Side-chain swaps in an antibody against a Providencia vermicola AMP-binding enzyme

Target sequence, possibly one domain of the enzyme: MESLLIDHPSIKDVSVVGIPDYLLGEKIKAYIITFSEEILTLQQIRKYLLDKSVVWHKLPDQIEVVSSFEYTLVGKINKKAIR

Starting antibody Fv: VH: EVQLVESGGGLVQPGGSLRLSCVASGFTFSSSEMNWVRQAPGKGLEWLSYINSGGEVTYYADSVKGRFTISRDNAKNSMYLQMNSLRAEDTAVYYCVRYDYDKEISPSYKFFGSWGQGTLVTVSS VL: DIVMTQSPLSLPVTPGEPASISCRSSQSLLDDGDNYLDWYLQKPGQSPQLLIYLVSNRYSGVPDRFSGSGSGTDFTLKISRVEAEDVGVYYCMQSYSRPTFGQGTRLEIK

Predicted starting complex, target first:
């Protein structure tokens, strides 16, 4: 999913994580850095992924546009820090 | 216990409109994802529409897109289906359906686990 | 849309005997090791209820006599010993994309 999202013209960087949910057990959340002030909505992202044939159940439940990610010592995005 | 109660069905002429309601209880409705599914008399099941917990994401089957509108009011624990430009083929029992999950198998997997009793819509000339 | 085709559409069964229902999809339901195929039962006068999800997982309260199998485009629901309470219409459903159901299989006691 991250590889498909990074191809979106408005997305500079992305991190997809599971977050706890008392009803579903786990929800899918995408943290997104955009190139500019462009507004991205959850419906736009889900439509984009559906058009790329992403399975119905793997679509993000939430998105959050952020300015930066924290990184691990080896240069990978620290997904636990942004959860 | 989870309860979903549909209402607003009835007899309507072709080209008419109806608004269906689904009142929820026994769970946190504002955290749930909801669907409408219908069944024509003597026929199979047809998924119609989806709405996410916040109401900002909706999807429709091609058969109803542009004619039906799903919405929700989380303060009233209610979901709605506004049906316009009704046709004879829209005659069916309409079910309110909540997405459920099984934590033991697939935490992110959702299925149609909670169904209302249905409300009958008859479109007849 | 993915077309789901069930066989048979009518299934008379003697009590105590096995039953088998076939479901075929117009395209593969396989993604990353999972097949997005569920089974529902609608008993007479009732709303549909989930029996099996992701091909072979029995939903809470579903008896062990129900089992599911298959992969890709071909799936099967089996009832090892049919009981009177099993009467109703069985639907397969794909959740790979926008959900679609099979036509249903009416199981009756003969």
């Amino acid at each position: 999913m991250e590889s498909l999202l990074i191809d979106h013209p408005s997305i500079k960087d992305v991190s997809v994580v599971g977050i706890p949910d008392y009803l579903l057990g786990e929800k899918i959340k995408a943290y997104i850095i955009t190139f500019s002030e462009e507004i991205l909505t959850l419906q736009q992202i889900r439509k984009y992924l559906l058009d790329k044939s992403v399975v119905w159940h793997k679509l993000p439940d939430q998105i959050e546009v952020v300015s930066s990610f924290e990184y691990t010592l080896v240069g990978k995005i620290n997904k636990k820090a942004i959860r | 216990e989870v309860q979903l109660v549909e209402s607003g069905g009835g007899l309507v002429q072709p080209g008419g409109s109806l608004r269906l309601s689904c009142v929820a209880s026994g769970f946190t409705f504002s955290s749930s994802e909801m669907n409408w599914v219908r069944q024509a008399p003597g026929k199979g099941l047809e998924w119609l529409s989806y709405i996410n917990s916040g109401g900002e994401v909706t999807y429709y089957a091609d058969s109803v897109k542009g004619r039906f509108t799903i919405s929700r009011d989380n303060a009233k624990n209610s979901m709605y289906l506004q049906m316009n430009s009704l046709r004879a083929e829209d005659t069916a029992v309409y079910y309110c359906v909540r997405y459920d999950y099984d934590k033991e198998i697939s935490p992110s997997y959702k299925f149609f686990g909670s169904w209302g009793q249905g409300t009958l819509v008859t479109v007849s000339s | 849309d993915i077309v789901m085709t069930q066989s048979p559409l009518s299934l008379p069964v003697t009590p105590g005997e096995p039953a088998s229902i076939s479901c075929r999809s117009s395209q593969s339901l396989l993604d990353d090791g999972d097949n997005y195929l569920d089974w529902y039962l609608q008993k007479p006068g009732q709303s549909p209820q989930l029996l099996i999800y992701l091909v072979s997982n029995r939903y809470s309260g579903v008896p062990d006599r129900f089992s599911g199998s298959g992969s890709g485009t071909d799936f099967t629901l089996k009832i090892s010993r049919v009981e009177a309470e099993d009467v109703g219409v069985y639907y397969c459903m794909q959740s790979y994309s926008r959900p679609t159901f099979g036509q249903g299989t009416r199981l009756e006691i003969k």

The target site combines helical residues (Leu42, Gln43, Arg46, Lys47, Leu50 and Trp56 to Lys58), loop residues (Tyr22 to Gly25, Ser53 to Val55, and Asp61) and Glu26 on a strand. Numbering is sequential along each chain, and antibody residues are labelled heavy-chain or light-chain.

All structures and binding changes here come from a computer model's assessment of predicted interfaces, and none is measured. Each step is made on, and compared with, the working design, the best one so far.

Q: What does heavy-chain V57R/Y101I do?

A: Computed binding goes down sharply. Heavy-chain Val57 in CDR-H2 lies against target Leu42, Gln43 and Arg46, while Tyr101 in CDR-H3 covers target Leu23 and Leu24. The variant has no reliable pose. Arginine might repel Arg46 and isoleucine might cover the leucines less well, but the effects cannot be separated.

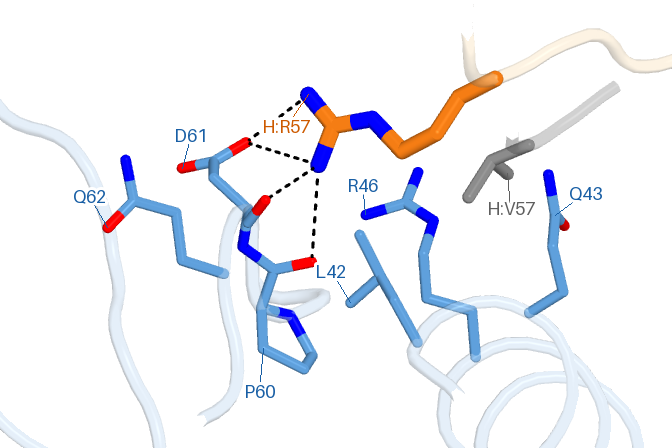
Heavy-chain V57R near target Leu42, Gln43 and Arg46, with the old side chain gray, the new one orange and target residues blue. Here and below, any dashes link polar atoms that lie close in one sampled model; only those that persist from model to model count as bonds in the text.

Q: How does heavy-chain N52D/Y99L fare?

A: It underperforms in silico. Heavy-chain Asn52 only grazes target Leu42, but Tyr99 hydrogen-bonds to target Trp56, which a leucine side chain cannot do. That may explain the loss, though the added charge could contribute and the new pose is uncertain.

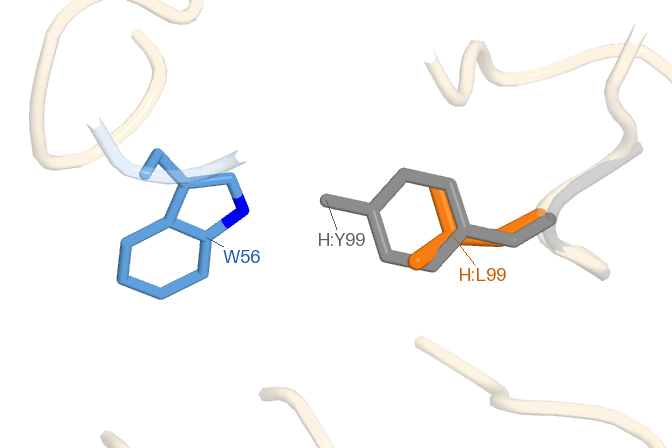
Heavy-chain Y99L beside target Trp56, with the variant laid onto the earlier pose.

Q: What follows from light-chain Y36K/Y96H?

A: A large predicted loss. Light-chain Tyr36 in CDR-L1 rests on target Val55 and His57. Tyr96 in CDR-L3 also meets Val55, and its backbone bonds to that of target Trp56. The model cannot place the variant confidently; lost aromatic packing or a lysine near target Lys58 could be responsible.

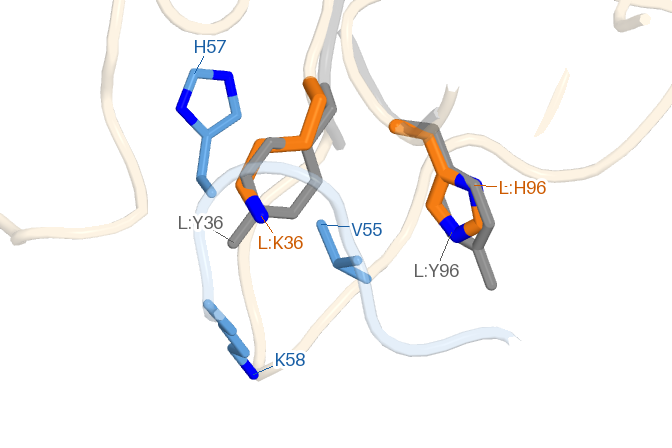
Light-chain Y36K/Y96H by target Val55, His57 and Lys58, overlaid on the earlier pose.

Q: And heavy-chain Y50W with light-chain S95Y?

A: Computed binding goes down. Heavy-chain Tyr50 presses against target Trp56, and light-chain Ser95 touches and hydrogen-bonds to target His57. Both replacements are bulkier, so crowding is plausible, although no dependable pose confirms it.

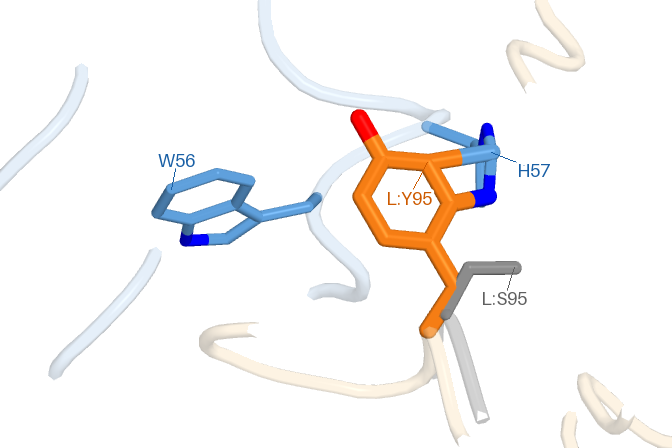
Light-chain S95Y with target Trp56 and His57.

Q: What about heavy-chain V57Y alone?

A: The result is a predicted loss, attributable to this one swap. The new contacts are unresolved, but the spot against target Leu42, Gln43 and Arg46 seems to suit compact valine better than a large ring.

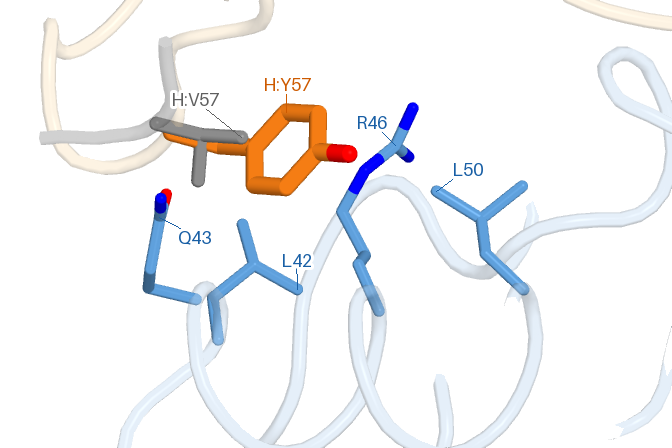
Heavy-chain V57Y among target Leu42, Gln43, Arg46 and Leu50.

Q: How does heavy-chain V57N/Y99M compare?

A: It underperforms in silico, without settling into a clear pose. Asparagine puts a polar amide where valine met target Leu42, and methionine lacks the tyrosine hydroxyl for bonding to target Trp56. Either could be costly.

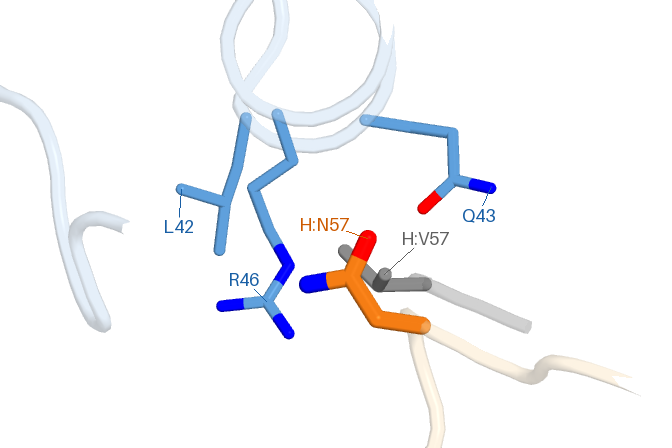
Heavy-chain V57N facing target Leu42, Gln43 and Arg46.

Q: What happens with heavy-chain Y99N and light-chain D31A?

A: Computed binding drops. Heavy-chain Asn99 makes no lasting contact, so the bond to target Trp56 disappears. Light-chain Ala31 gives up the aspartate's salt bridge to target Lys58 and only brushes target Val55. Heavy-chain Ser31 and Tyr101 gain packing on target Leu23 and Gly25 respectively, apparently too little to compensate.

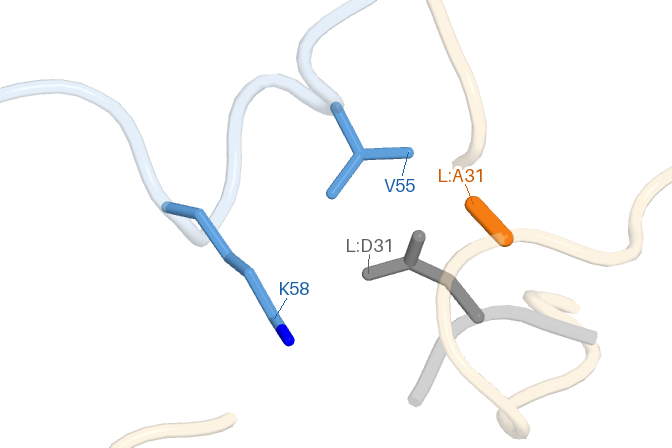
Light-chain D31A next to target Val55 and Lys58.

Q: Where does heavy-chain Y50K with light-chain D32N lead?

A: To a large predicted loss. The swaps remove the heavy-chain ring lying on target Trp56 and the light-chain charge paired with target Lys58. Lysine may also sit badly near target Arg46, but the pose is too uncertain to tell.

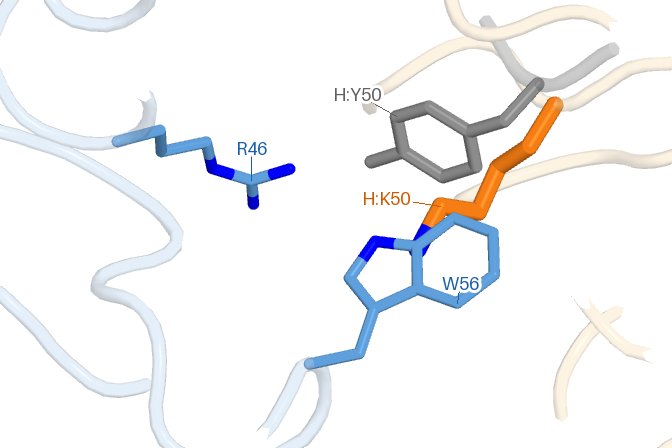
Heavy-chain Y50K with target Arg46 and Trp56.

Q: What is the effect of heavy-chain Y50R/Y101R?

A: Computed binding falls steeply, and no trustworthy pose emerges. The tyrosines cover target Trp56 and the Leu23 and Leu24 pair. Flexible, charged arginines are probably poor substitutes on these largely nonpolar surfaces.

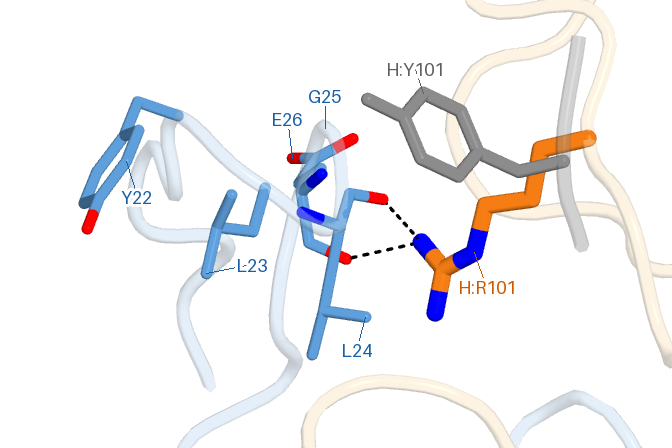
Heavy-chain Y101R along target Tyr22 to Glu26.

Q: How does heavy-chain Y109F/K110F perform?

A: It underperforms badly in silico. Both original CDR-H3 residues lean on target His57. The swaps strip away a hydroxyl and a positive charge, the latter potentially useful near target Asp61. With the variant's placement unknown, the contacts do not say which matters.

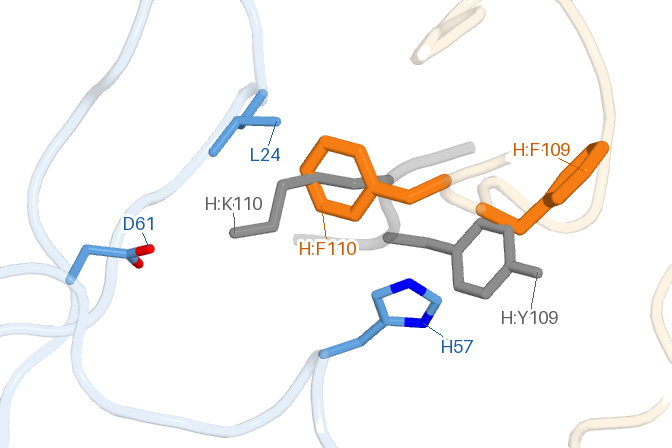
Heavy-chain Y109F/K110F near target Leu24, His57 and Asp61.

Q: What comes of heavy-chain E56H/K103S?

A: A predicted loss. Heavy-chain Glu56 merely skims target Leu42 and Gln43, whereas Lys103 hydrogen-bonds to the backbone of target Tyr22. Serine may be too short to reach, though the pose is doubtful and the histidine could share the blame.

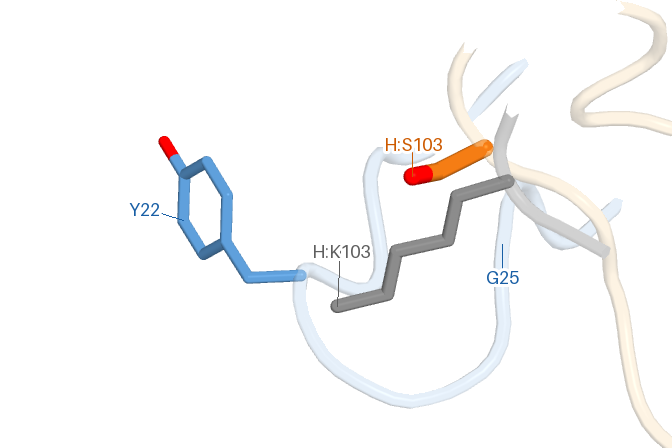
Heavy-chain K103S beside target Tyr22 and Gly25.

Q: And heavy-chain Y59W/K110H?

A: Computed binding goes down. Heavy-chain Tyr59 nestles among target Arg46, Leu50 and Trp56, and Lys110 meets target His57. Tryptophan may be too broad for its niche, and histidine lacks lysine's reach and steady charge. No firm pose tests either idea.

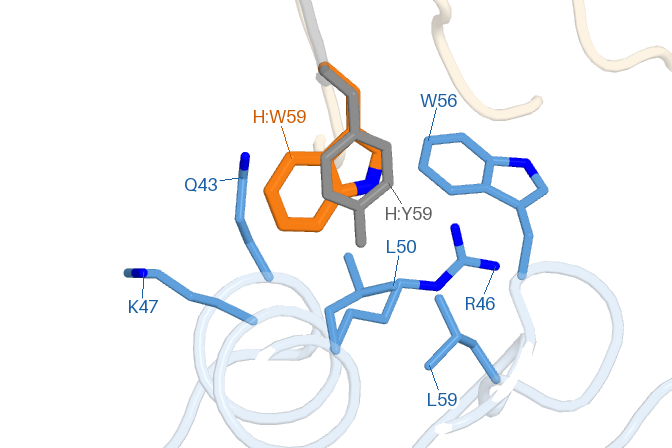
Heavy-chain Y59W amid target Gln43, Arg46, Lys47, Leu50, Trp56 and Leu59.

Q: What does heavy-chain S108G with light-chain S97L do?

A: It outperforms in silico and becomes the working design. Heavy-chain Ser108 only grazes target Leu24, Glu26 and His57, while Gly108 forms a backbone-to-backbone hydrogen bond with Leu24, perhaps because glycine lets the loop bend closer. Light-chain Ser97 hardly reaches target Trp56, while the longer Leu97 packs against target Ser53. Either or both may supply the gain.

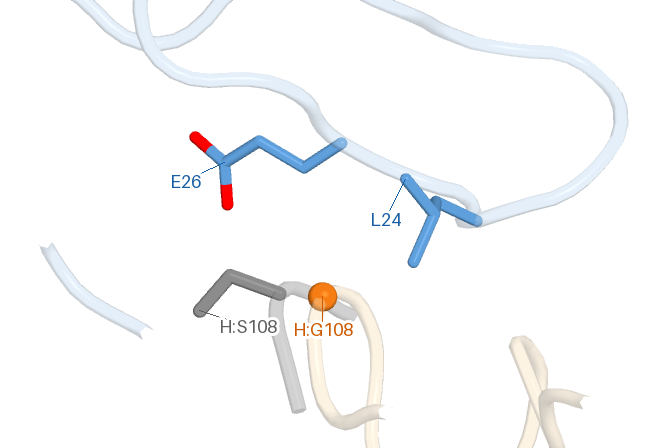
Heavy-chain S108G by target Leu24 and Glu26.

Q: What about light-chain S95G?

A: Computed binding is essentially unchanged, and the working design keeps serine. Glycine loses the side chain's packing and hydrogen bond with target His57 but bonds to it through the backbone, which may offset the loss.

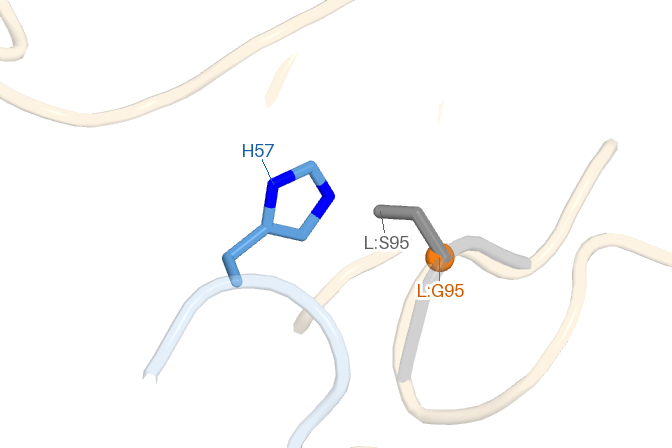
Light-chain S95G with target His57.

Q: How does heavy-chain S32M with light-chain Y96R fare?

A: It brings a predicted gain, and both swaps are carried forward. Heavy-chain Met32 lightly touches target Leu23, where serine had no stable contact. Light-chain Arg96 preserves the packing on target Val55 and the backbone bond to Trp56, and adds a hydrogen bond to the target's Ser53 backbone. Light-chain Ser95 also gains a backbone bond to target His57, while heavy-chain Lys110 stops packing there. Arginine's reach may help, but neither swap is tested alone.

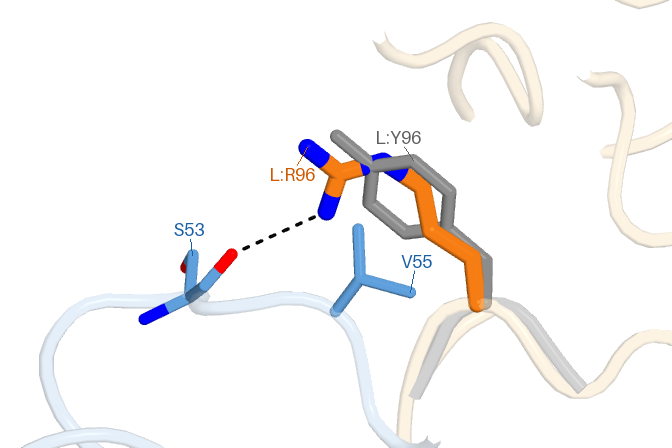
Light-chain Y96R near target Ser53 and Val55.

Q: What follows from light-chain R98P?

A: Computed binding goes up, and proline joins the working design. Both residues lie against target Leu50 and Trp56, so the partners alone do not explain it. Proline may stiffen CDR-L3 and suit this nonpolar patch. Heavy-chain Lys110 also no longer sits near the like-charged target Arg46, which may ease repulsion.

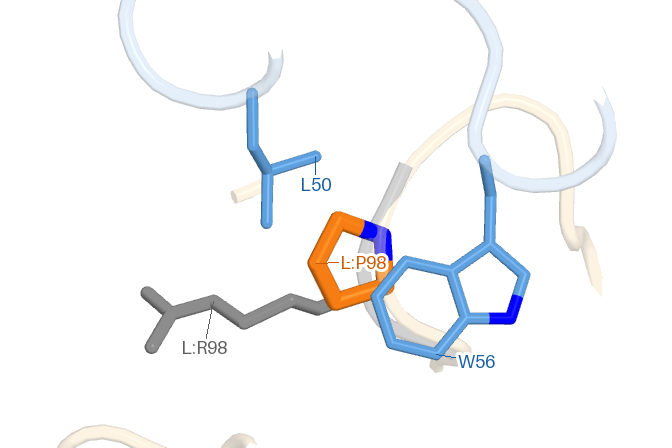
Light-chain R98P against target Leu50 and Trp56.

Q: What is the effect of light-chain S95I?

A: It underperforms in silico, so serine stays. Light-chain Ser95 fits against target His57 with side-chain and backbone hydrogen bonds; isoleucine loses these and only skims target Trp56 and His57. Since glycine is tolerated, the likely problem is bulk blocking a close approach.

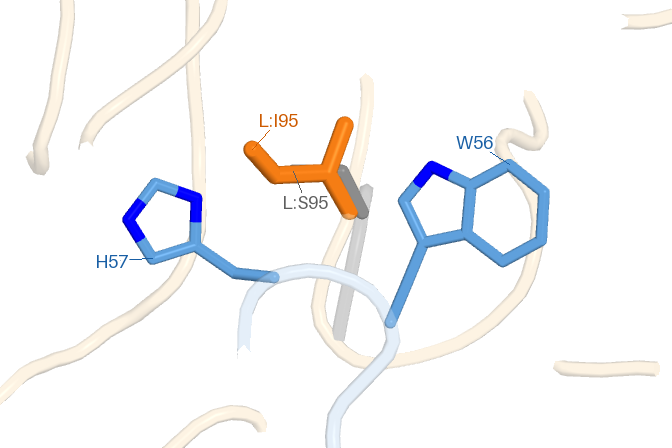
Light-chain S95I beside target Trp56 and His57.

The best design carries heavy-chain S32M/S108G and light-chain Y96R/S97L/R98P. It shows a large predicted gain over the start and has a confidently modelled interface.

Its sequence: VH: EVQLVESGGGLVQPGGSLRLSCVASGFTFSSMEMNWVRQAPGKGLEWLSYINSGGEVTYYADSVKGRFTISRDNAKNSMYLQMNSLRAEDTAVYYCVRYDYDKEISPGYKFFGSWGQGTLVTVSS VL: DIVMTQSPLSLPVTPGEPASISCRSSQSLLDDGDNYLDWYLQKPGQSPQLLIYLVSNRYSGVPDRFSGSGSGTDFTLKISRVEAEDVGVYYCMQSRLPPTFGQGTRLEIK

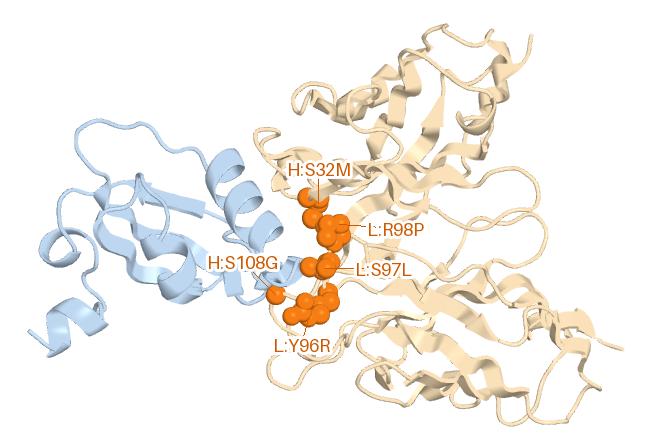
The whole final complex, with the target pale blue, the antibody pale orange and side chains that differ from the start as orange spheres.

The predictions favor surrounding target Trp56 with rings: heavy-chain Trp47, Tyr50 and Tyr59, light-chain Pro98 and Pro99, and a hydrogen bond from heavy-chain Tyr99. At target His57 they favor a small residue, serine or glycine, at light-chain 95, alongside light-chain Tyr36 and heavy-chain Tyr109. Light-chain Asp31 and Asp32 complement target Lys58, and heavy-chain Lys110 pairs with target Asp61 in the final model.

Toward the edges, the favored design keeps compact heavy-chain Val57 against target Leu42, Gln43 and Arg46, and meets the target's Tyr22 to Gly25 loop with heavy-chain Tyr101, Lys103 and the Gly108 backbone. Light-chain Leu97 covers target Ser53 and Arg96 packs on target Val55, although the arginine's bond to Ser53 is absent from the final model.

The predictions argue most directly against bulk at heavy-chain 57 and light-chain 95. Less certainly, because those swaps come in pairs, they discourage positive charges at heavy-chain 50 and 101 or light-chain 36, replacing heavy-chain Tyr99 or Lys110, and neutralizing the aspartates that face target Lys58.